Mutating a minibinder against FliJ

The target was the flagellar export protein FliJ from Anatilimnocola.

Target sequence: MQAFRFRLQTVLRLRIAARDERRTELGRALRAAEVLREQQAKLAAEAIENQEQTRQMMLRHTAAQQGVSVDGLLNAHRHSLVLKAQGIQLAQQQQQVAAEIAKRQSALVEADRDVRVLEKLQERRYTEHELASLALEQRELDEIALVRAFRQREGSK

Starting binder: SKLLEIIKLLQDIIEARLIYIDENPSPGSKPIRKALQKALKILKALEKEVEEEEEEEEEEEEQ

Predicted structure:
Amino acid sequence: MQAFRFRLQTVLRLRIAARDERRTELGRALRAAEVLREQQAKLAAEAIENQEQTRQMMLRHTAAQQGVSVDGLLNAHRHSLVLKAQGIQLAQQQQQVAAEIAKRQSALVEADRDVRVLEKLQERRYTEHELASLALEQRELDEIALVRAFRQREGSK
Amino acid sequence: SKLLEIIKLLQDIIEARLIYIDENPSPGSKPIRKALQKALKILKALEKEVEEEEEEEEEEEEQ
Repeated sequence: MQAFRFRLQTVLRLRIAARDERRTELGRALRAAEVLREQQAKLAAEAIENQEQTRQMMLRHTAAQQGVSVDGLLNAHRHSLVLKAQGIQLAQQQQQVAAEIAKRQSALVEADRDVRVLEKLQERRYTEHELASLALEQRELDEIALVRAFRQREGSK
Repeated sequence: SKLLEIIKLLQDIIEARLIYIDENPSPGSKPIRKALQKALKILKALEKEVEEEEEEEEEEEEQ
């Protein structure tokens, strides 16, 4: 009985390679999203710090009855406008990367389906091969037993 | 034989298509599924016929 050989093995290998390439492409997009999330976290921290500095200036004014620095308030306002503009740009970049991730995820799902179809077929053919091997072995054993029984009857004569 | 291997290859291709359709059903795939099932049935019948002819030829040559 021959060793198992899958007729579509070359196609299966090509489909596995294509799926692996889709995984690598998705991984790159996920890495880009991670970088943008890190930049967003830094931007959020800067915005909170700017708001806290403004709050502290206003608390000092109220508590000590001191005048508020016009230059300090103007600088905090200008900084908040810069942070807002940066946040808008970052959100746009995050949306573009999210759309790319969705496209690459869909491509990976399809490539994985293509692999799984052939893996299921390969499993069916392997099961059929194993059953055929067992059936052939049983026929060979039956023939041996038949020959032995025939020889015993002739020898008993 | 070359003919028997071609028949088996076509069966594998058709069965792979049927597995995909069964895992991803849609209303548009129903007539395609029927056609593939019919083709598979014809190919399986043809495979059996070719195997019987090759077995018969082998037995005649041994005599």

All structures and outcomes here came from computational prediction and scoring of the interface, and none was confirmed by experiment.

The first design made the mutation K8R in the binder's first helix, where K8 rested against target R7 despite their like charges. Predicted binding was essentially unchanged, so the starting binder remained the reference. Arginine kept both the contact and the charge mismatch.

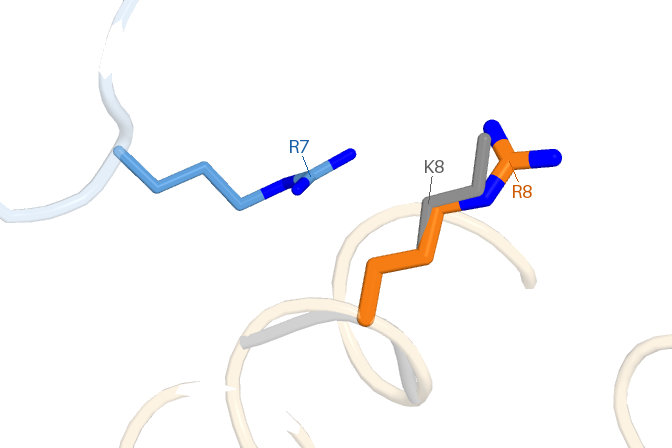
K8R beside target R7, with the old side chain gray, the new one orange and target residues blue. Each close-up shows one of several predicted models, with close polar atoms joined by dashes; the text goes by what most predictions agree on, which may be fewer bonds.

Next came K8E, L9F, Q11Y and I19L. Binder K8 and L9 lay against target R7, Q11 grazed target R125, and I19 nestled among FliJ's V117, K120, L121 and R124. The design scored far below the reference and had no reliable placement on FliJ. Reshaping the side chains at 9 and 19 may have spoiled the fit, but no mutation could be singled out.

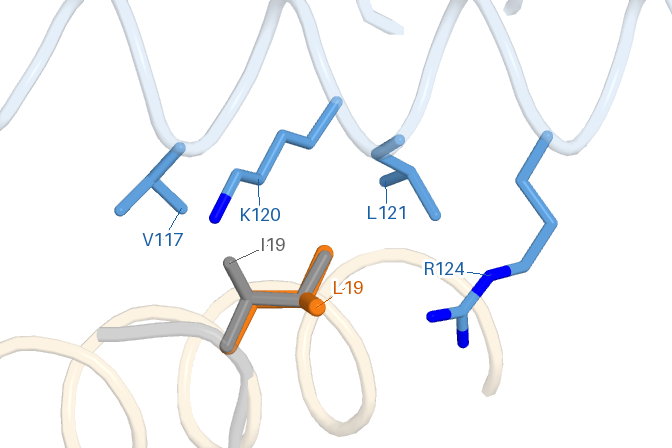
I19L with target V117, K120, L121 and R124.

E15Y alone replaced a glutamate that touched target L121 and formed salt bridges with R124 and R125. Predicted binding was greatly reduced, and the binding mode became uncertain. The neighboring arginines probably favor a negative charge, which tyrosine lacks.

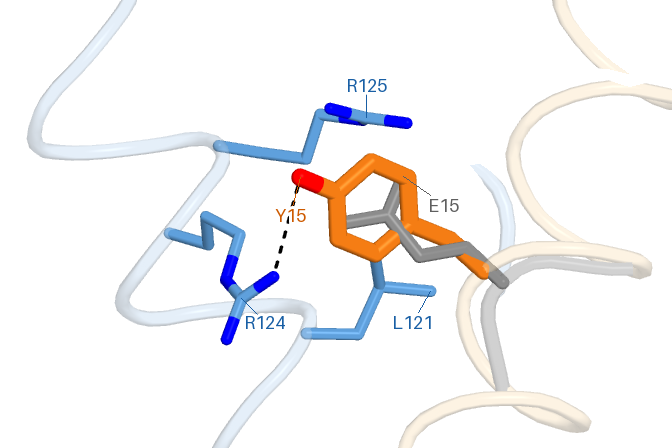
E15Y with target L121, R124 and R125.

N24S changed a binder loop residue that leaned on target R113 and hydrogen-bonded to it. The modelled interaction got stronger, and this became the reference. S24 only brushed R113, but binder Y20 gained hydrogen bonds to that arginine, including through backbone, and closer contact with target E110. Binder E23 stopped packing against target K120. The smaller serine may have let R113 settle against the tyrosine.

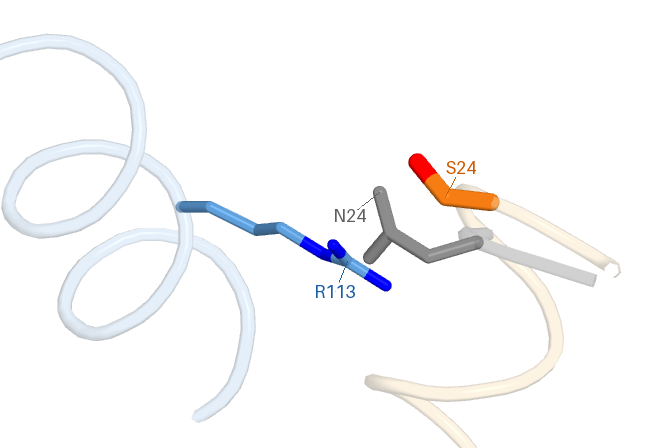
N24S beside target R113.

L9Y, A16Y, Y20E and E23N were tried on that background. Binder L9 touched target R7, A16 skimmed target V117, L118 and L121, Y20 engaged target E110, R113 and V117, and E23 paired with target R116 and K120. This scored far below the reference, with no trustworthy complex. Crowding at 9 or 16, or losing the ring at 20 or the charge at 23, could each have contributed.

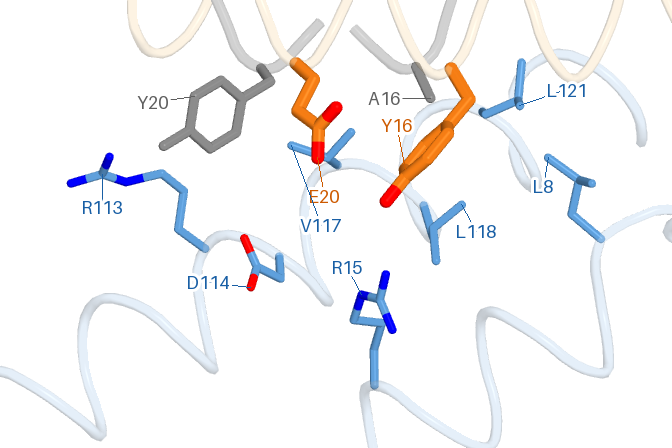
Y20E and A16Y with target residues including R113, D114, V117 and L121.

L9V shortened the leucine lying against target R7. The modelled interaction got much weaker. Valine still touched R7, while binder Y20 lost its packing against target E110. These small contact changes did not explain so large a drop.

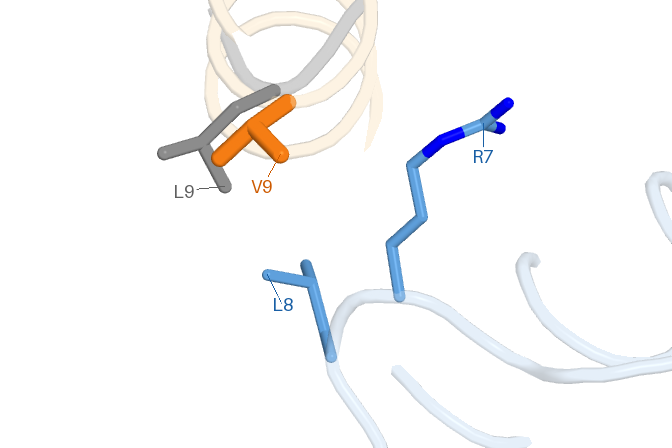
L9V near target R7 and L8.

Another design combined K8Q, E15L, Y20D and I21M. Binder K8 adjoined target R7, E15 bridged target R124 and R125, Y20 hydrogen-bonded to target E110 and R113, and I21 grazed that same R113. Predicted binding fell sharply. Q8 gained a hydrogen bond to target R7 and D20 a salt bridge to target R113, but D20 also sat near FliJ's negative D114. L15 could form no salt bridges, and binder L9 and I19 lost their packing against target R7 and R124, respectively. The losses and repulsion plausibly outweighed the new bonds.

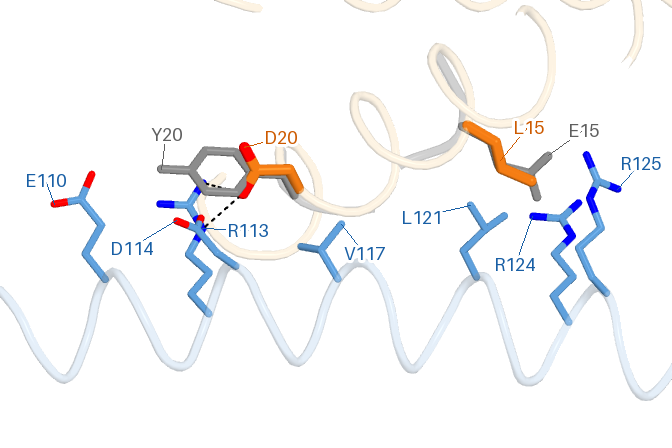
Y20D and E15L with target residues including R113, D114, R124 and R125.

E5D, K8Q, Y20L and E23R followed. Binder E5 formed a salt bridge with target R7 and K8 rested against it, while Y20 held target E110, R113 and V117, and E23 paired with target R116 and K120. The design scored far below the reference and could not be placed with confidence. Leucine lacks tyrosine's hydroxyl, and arginine at 23 would face positive charges, so both were plausible contributors.

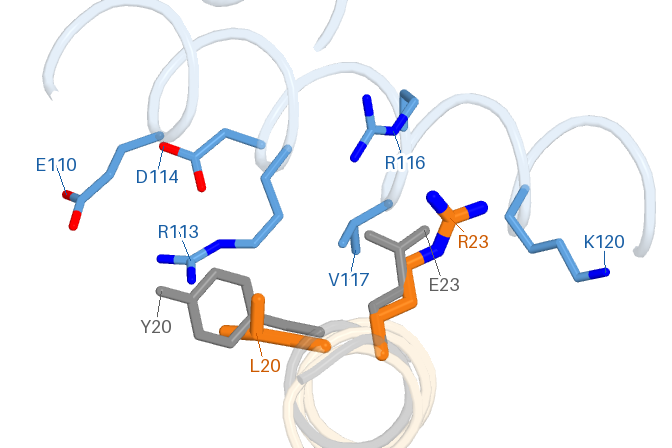
Y20L and E23R with target residues including E110, R113, R116 and K120.

The next design carried L10A, L18I, E23D and, in the second helix, E49I. Of the old residues, only E23 had steady partners on the target, R116 and K120. Predicted binding improved, and all four mutations joined N24S in the reference. D23 lay against target R113 and formed salt bridges with R113 and R116. The shorter acid may suit that pair, although the other mutations could have helped through the binder's own fold.

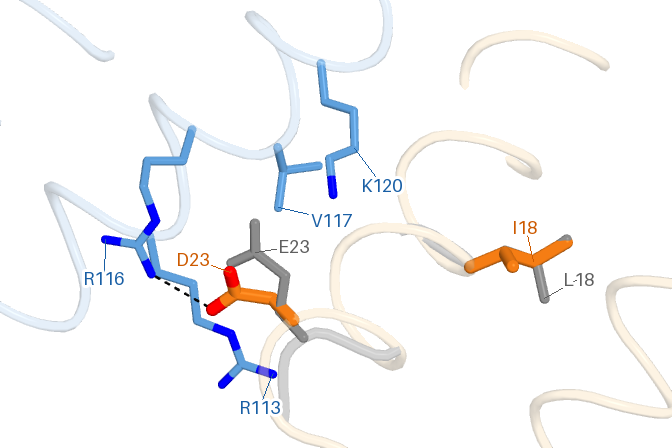
E23D and L18I with target R113, R116, V117 and K120.

E5Q, K8Y, I21Q and D23T then altered both ends of the site. Binder E5 and K8 contacted target R7, I21 brushed target R113, and D23 bridged target R113 and R116. The modelled interaction got weaker. Y8 still rested on target R7 and binder S24 now packed against target R113, but Q5 and T23 made only glancing contacts, and Q21 had no steady one. Losing the acids' salt bridges was a likely cost.

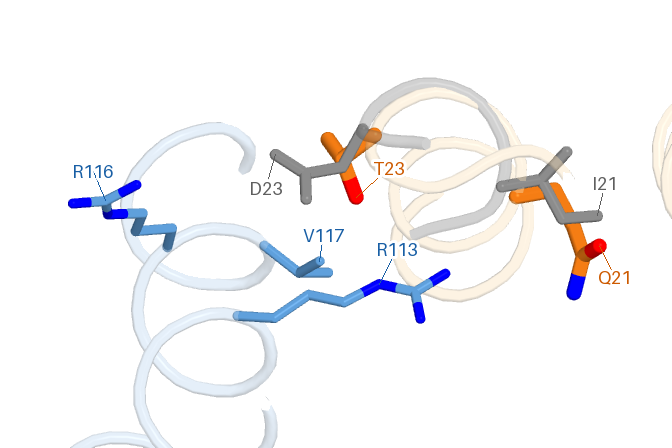
D23T and I21Q with target R113, R116 and V117.

K8S, E15W, A16F and I21L came together. Binder K8 touched target R7 and E15 paired with target R124 and R125, while A16 lightly met target V117, L118 and L121, and I21 grazed target R113. Predicted binding was much reduced, and no dependable arrangement emerged. As with E15Y, an aromatic ring had replaced the acid at 15, which may have been enough.

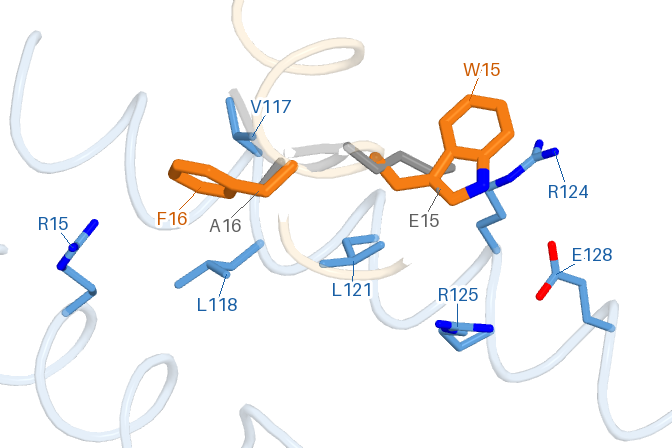
E15W and A16F with target residues including V117, L121, R124 and R125.

L9D, Q11W, D12W and Y20Q made up another design. Binder D12 formed salt bridges with target R7 and R125 and sat against target L8 and L121. L9 and, faintly, Q11 met FliJ's R7 and R125, respectively, and Y20 engaged its E110, R113 and V117. This scored far below the reference, leaving the binder's position unresolved. A bulky, neutral tryptophan probably could not replace the aspartate's link between the arginines, though it was not tested alone.

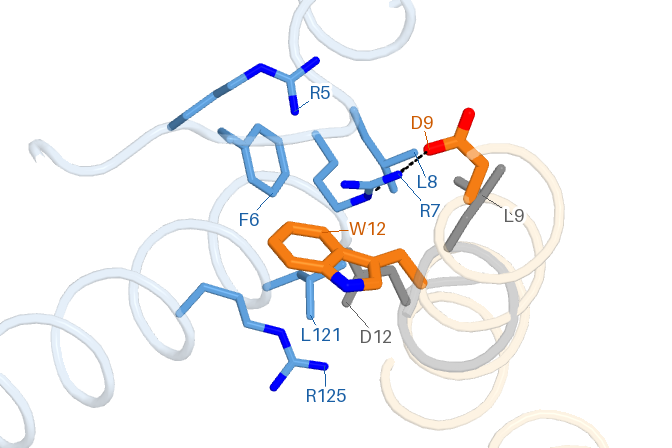
D12W and L9D with target residues including R7, L8, L121 and R125.

D12E, I21V, D23S and S24P were combined next. Binder D12 linked target R7 and R125, D23 linked target R113 and R116, and I21 and S24 skimmed that R113. The modelled interaction became far weaker. E12 kept the salt bridges, but S23 made only a backbone hydrogen bond to target R113. Binder L9 lost its packing against target R7, and Y20 lost a hydrogen bond to target R113. The longer acid may have shifted the helix, with the lost charge at 23 perhaps adding to the cost.

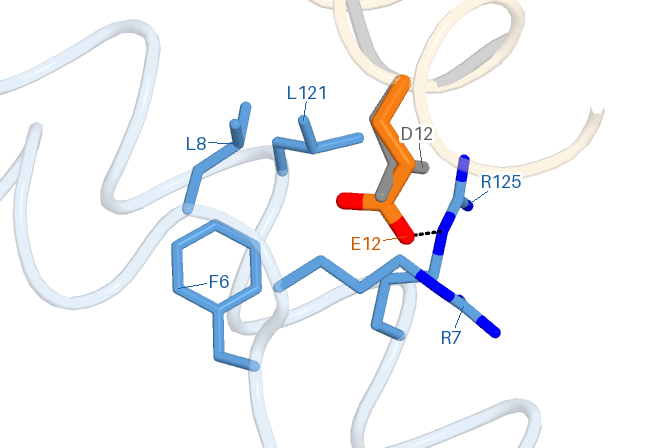
D12E with target F6, R7, L8, L121 and R125.

A16L enlarged an alanine that scarcely reached target V117, L118 and L121. It scored about level with the reference and was not kept. Leucine packed against that hydrophobic patch, and binder D23 gained contact with target V117. However, binder D12 lost its packing against target L8, and Y20 traded hydrogen bonds to target E110 and R113 for others to target R15 and D114. Gains and losses apparently cancelled.

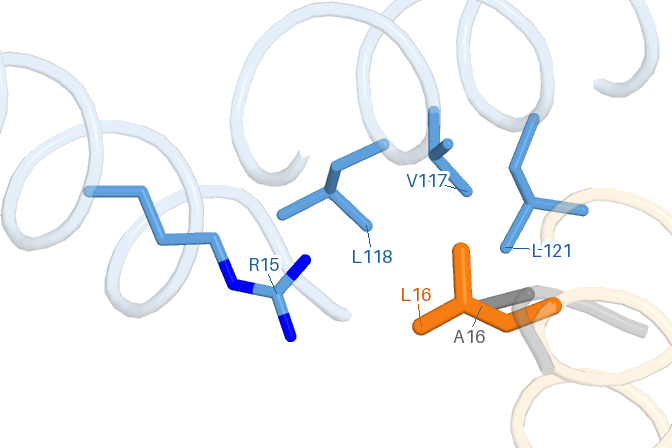
A16L with target R15, V117, L118 and L121.

E57A removed a charge in the binder's second helix that had no lasting contact with FliJ. Predicted binding stayed about the same, and the reference was retained. Alanine made no steady contact either, consistent with a position outside the interface.

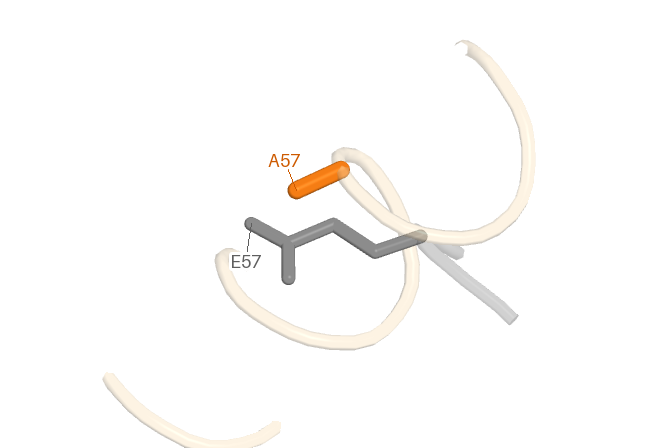
E57A, with no target residue close enough to draw.

D12E was also tried alone, lengthening the acid between target R7 and R125 by one methylene. It scored far below the reference and gave no reliable complex. Since the charge was preserved, side-chain length probably mattered here, and this mutation may have accounted for much of the earlier combination's drop.

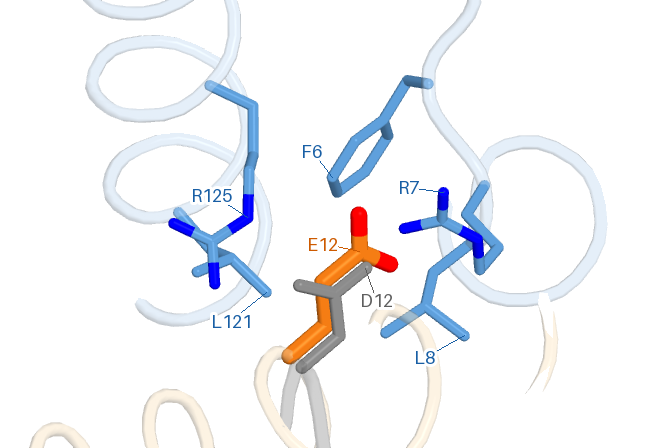
D12E laid onto the earlier design's pose, with target F6, R7, L8, L121 and R125.

The best design overall carried L10A, L18I, E23D, N24S and E49I. It scored far above the start, with a confidently predicted interface.

Final binder: SKLLEIIKLAQDIIEARIIYIDDSPSPGSKPIRKALQKALKILKALEKIVEEEEEEEEEEEEQ

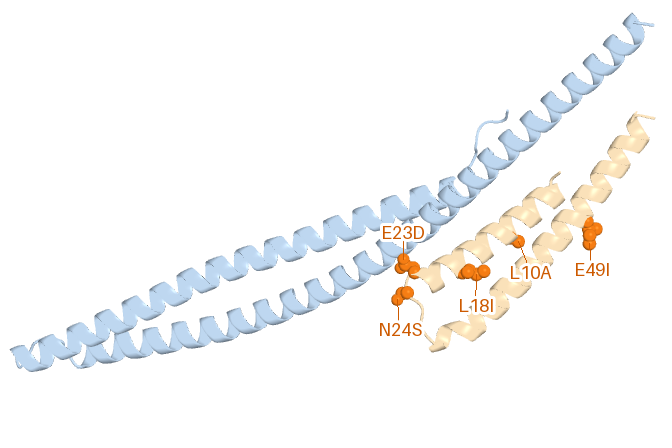
The whole final complex, with the target pale blue, the binder pale orange and side chains that differ from the start as orange spheres.

For this arginine-rich site on FliJ, the predictions favored a helix with well-placed acids around a hydrophobic center. On the binder, that meant aspartate at 12 between target R7 and R125, glutamate at 15 for target R124 and R125, and leucine at 9 against target R7, each supported by a single mutation. Serine was preferred to asparagine at 24. Contacts and combined mutations gave less direct support for an acid at 5 near target R7, isoleucine at 19 against target V117 and L121, tyrosine at 20 for target E110 and R113, and aspartate at 23 for target R113 and R116.

The predictions argued against removing those acids, putting an aromatic ring at 15, or assuming that conservative swaps such as D12E and L9V are harmless. Extra hydrophobic contact from leucine at 16 brought no net predicted gain.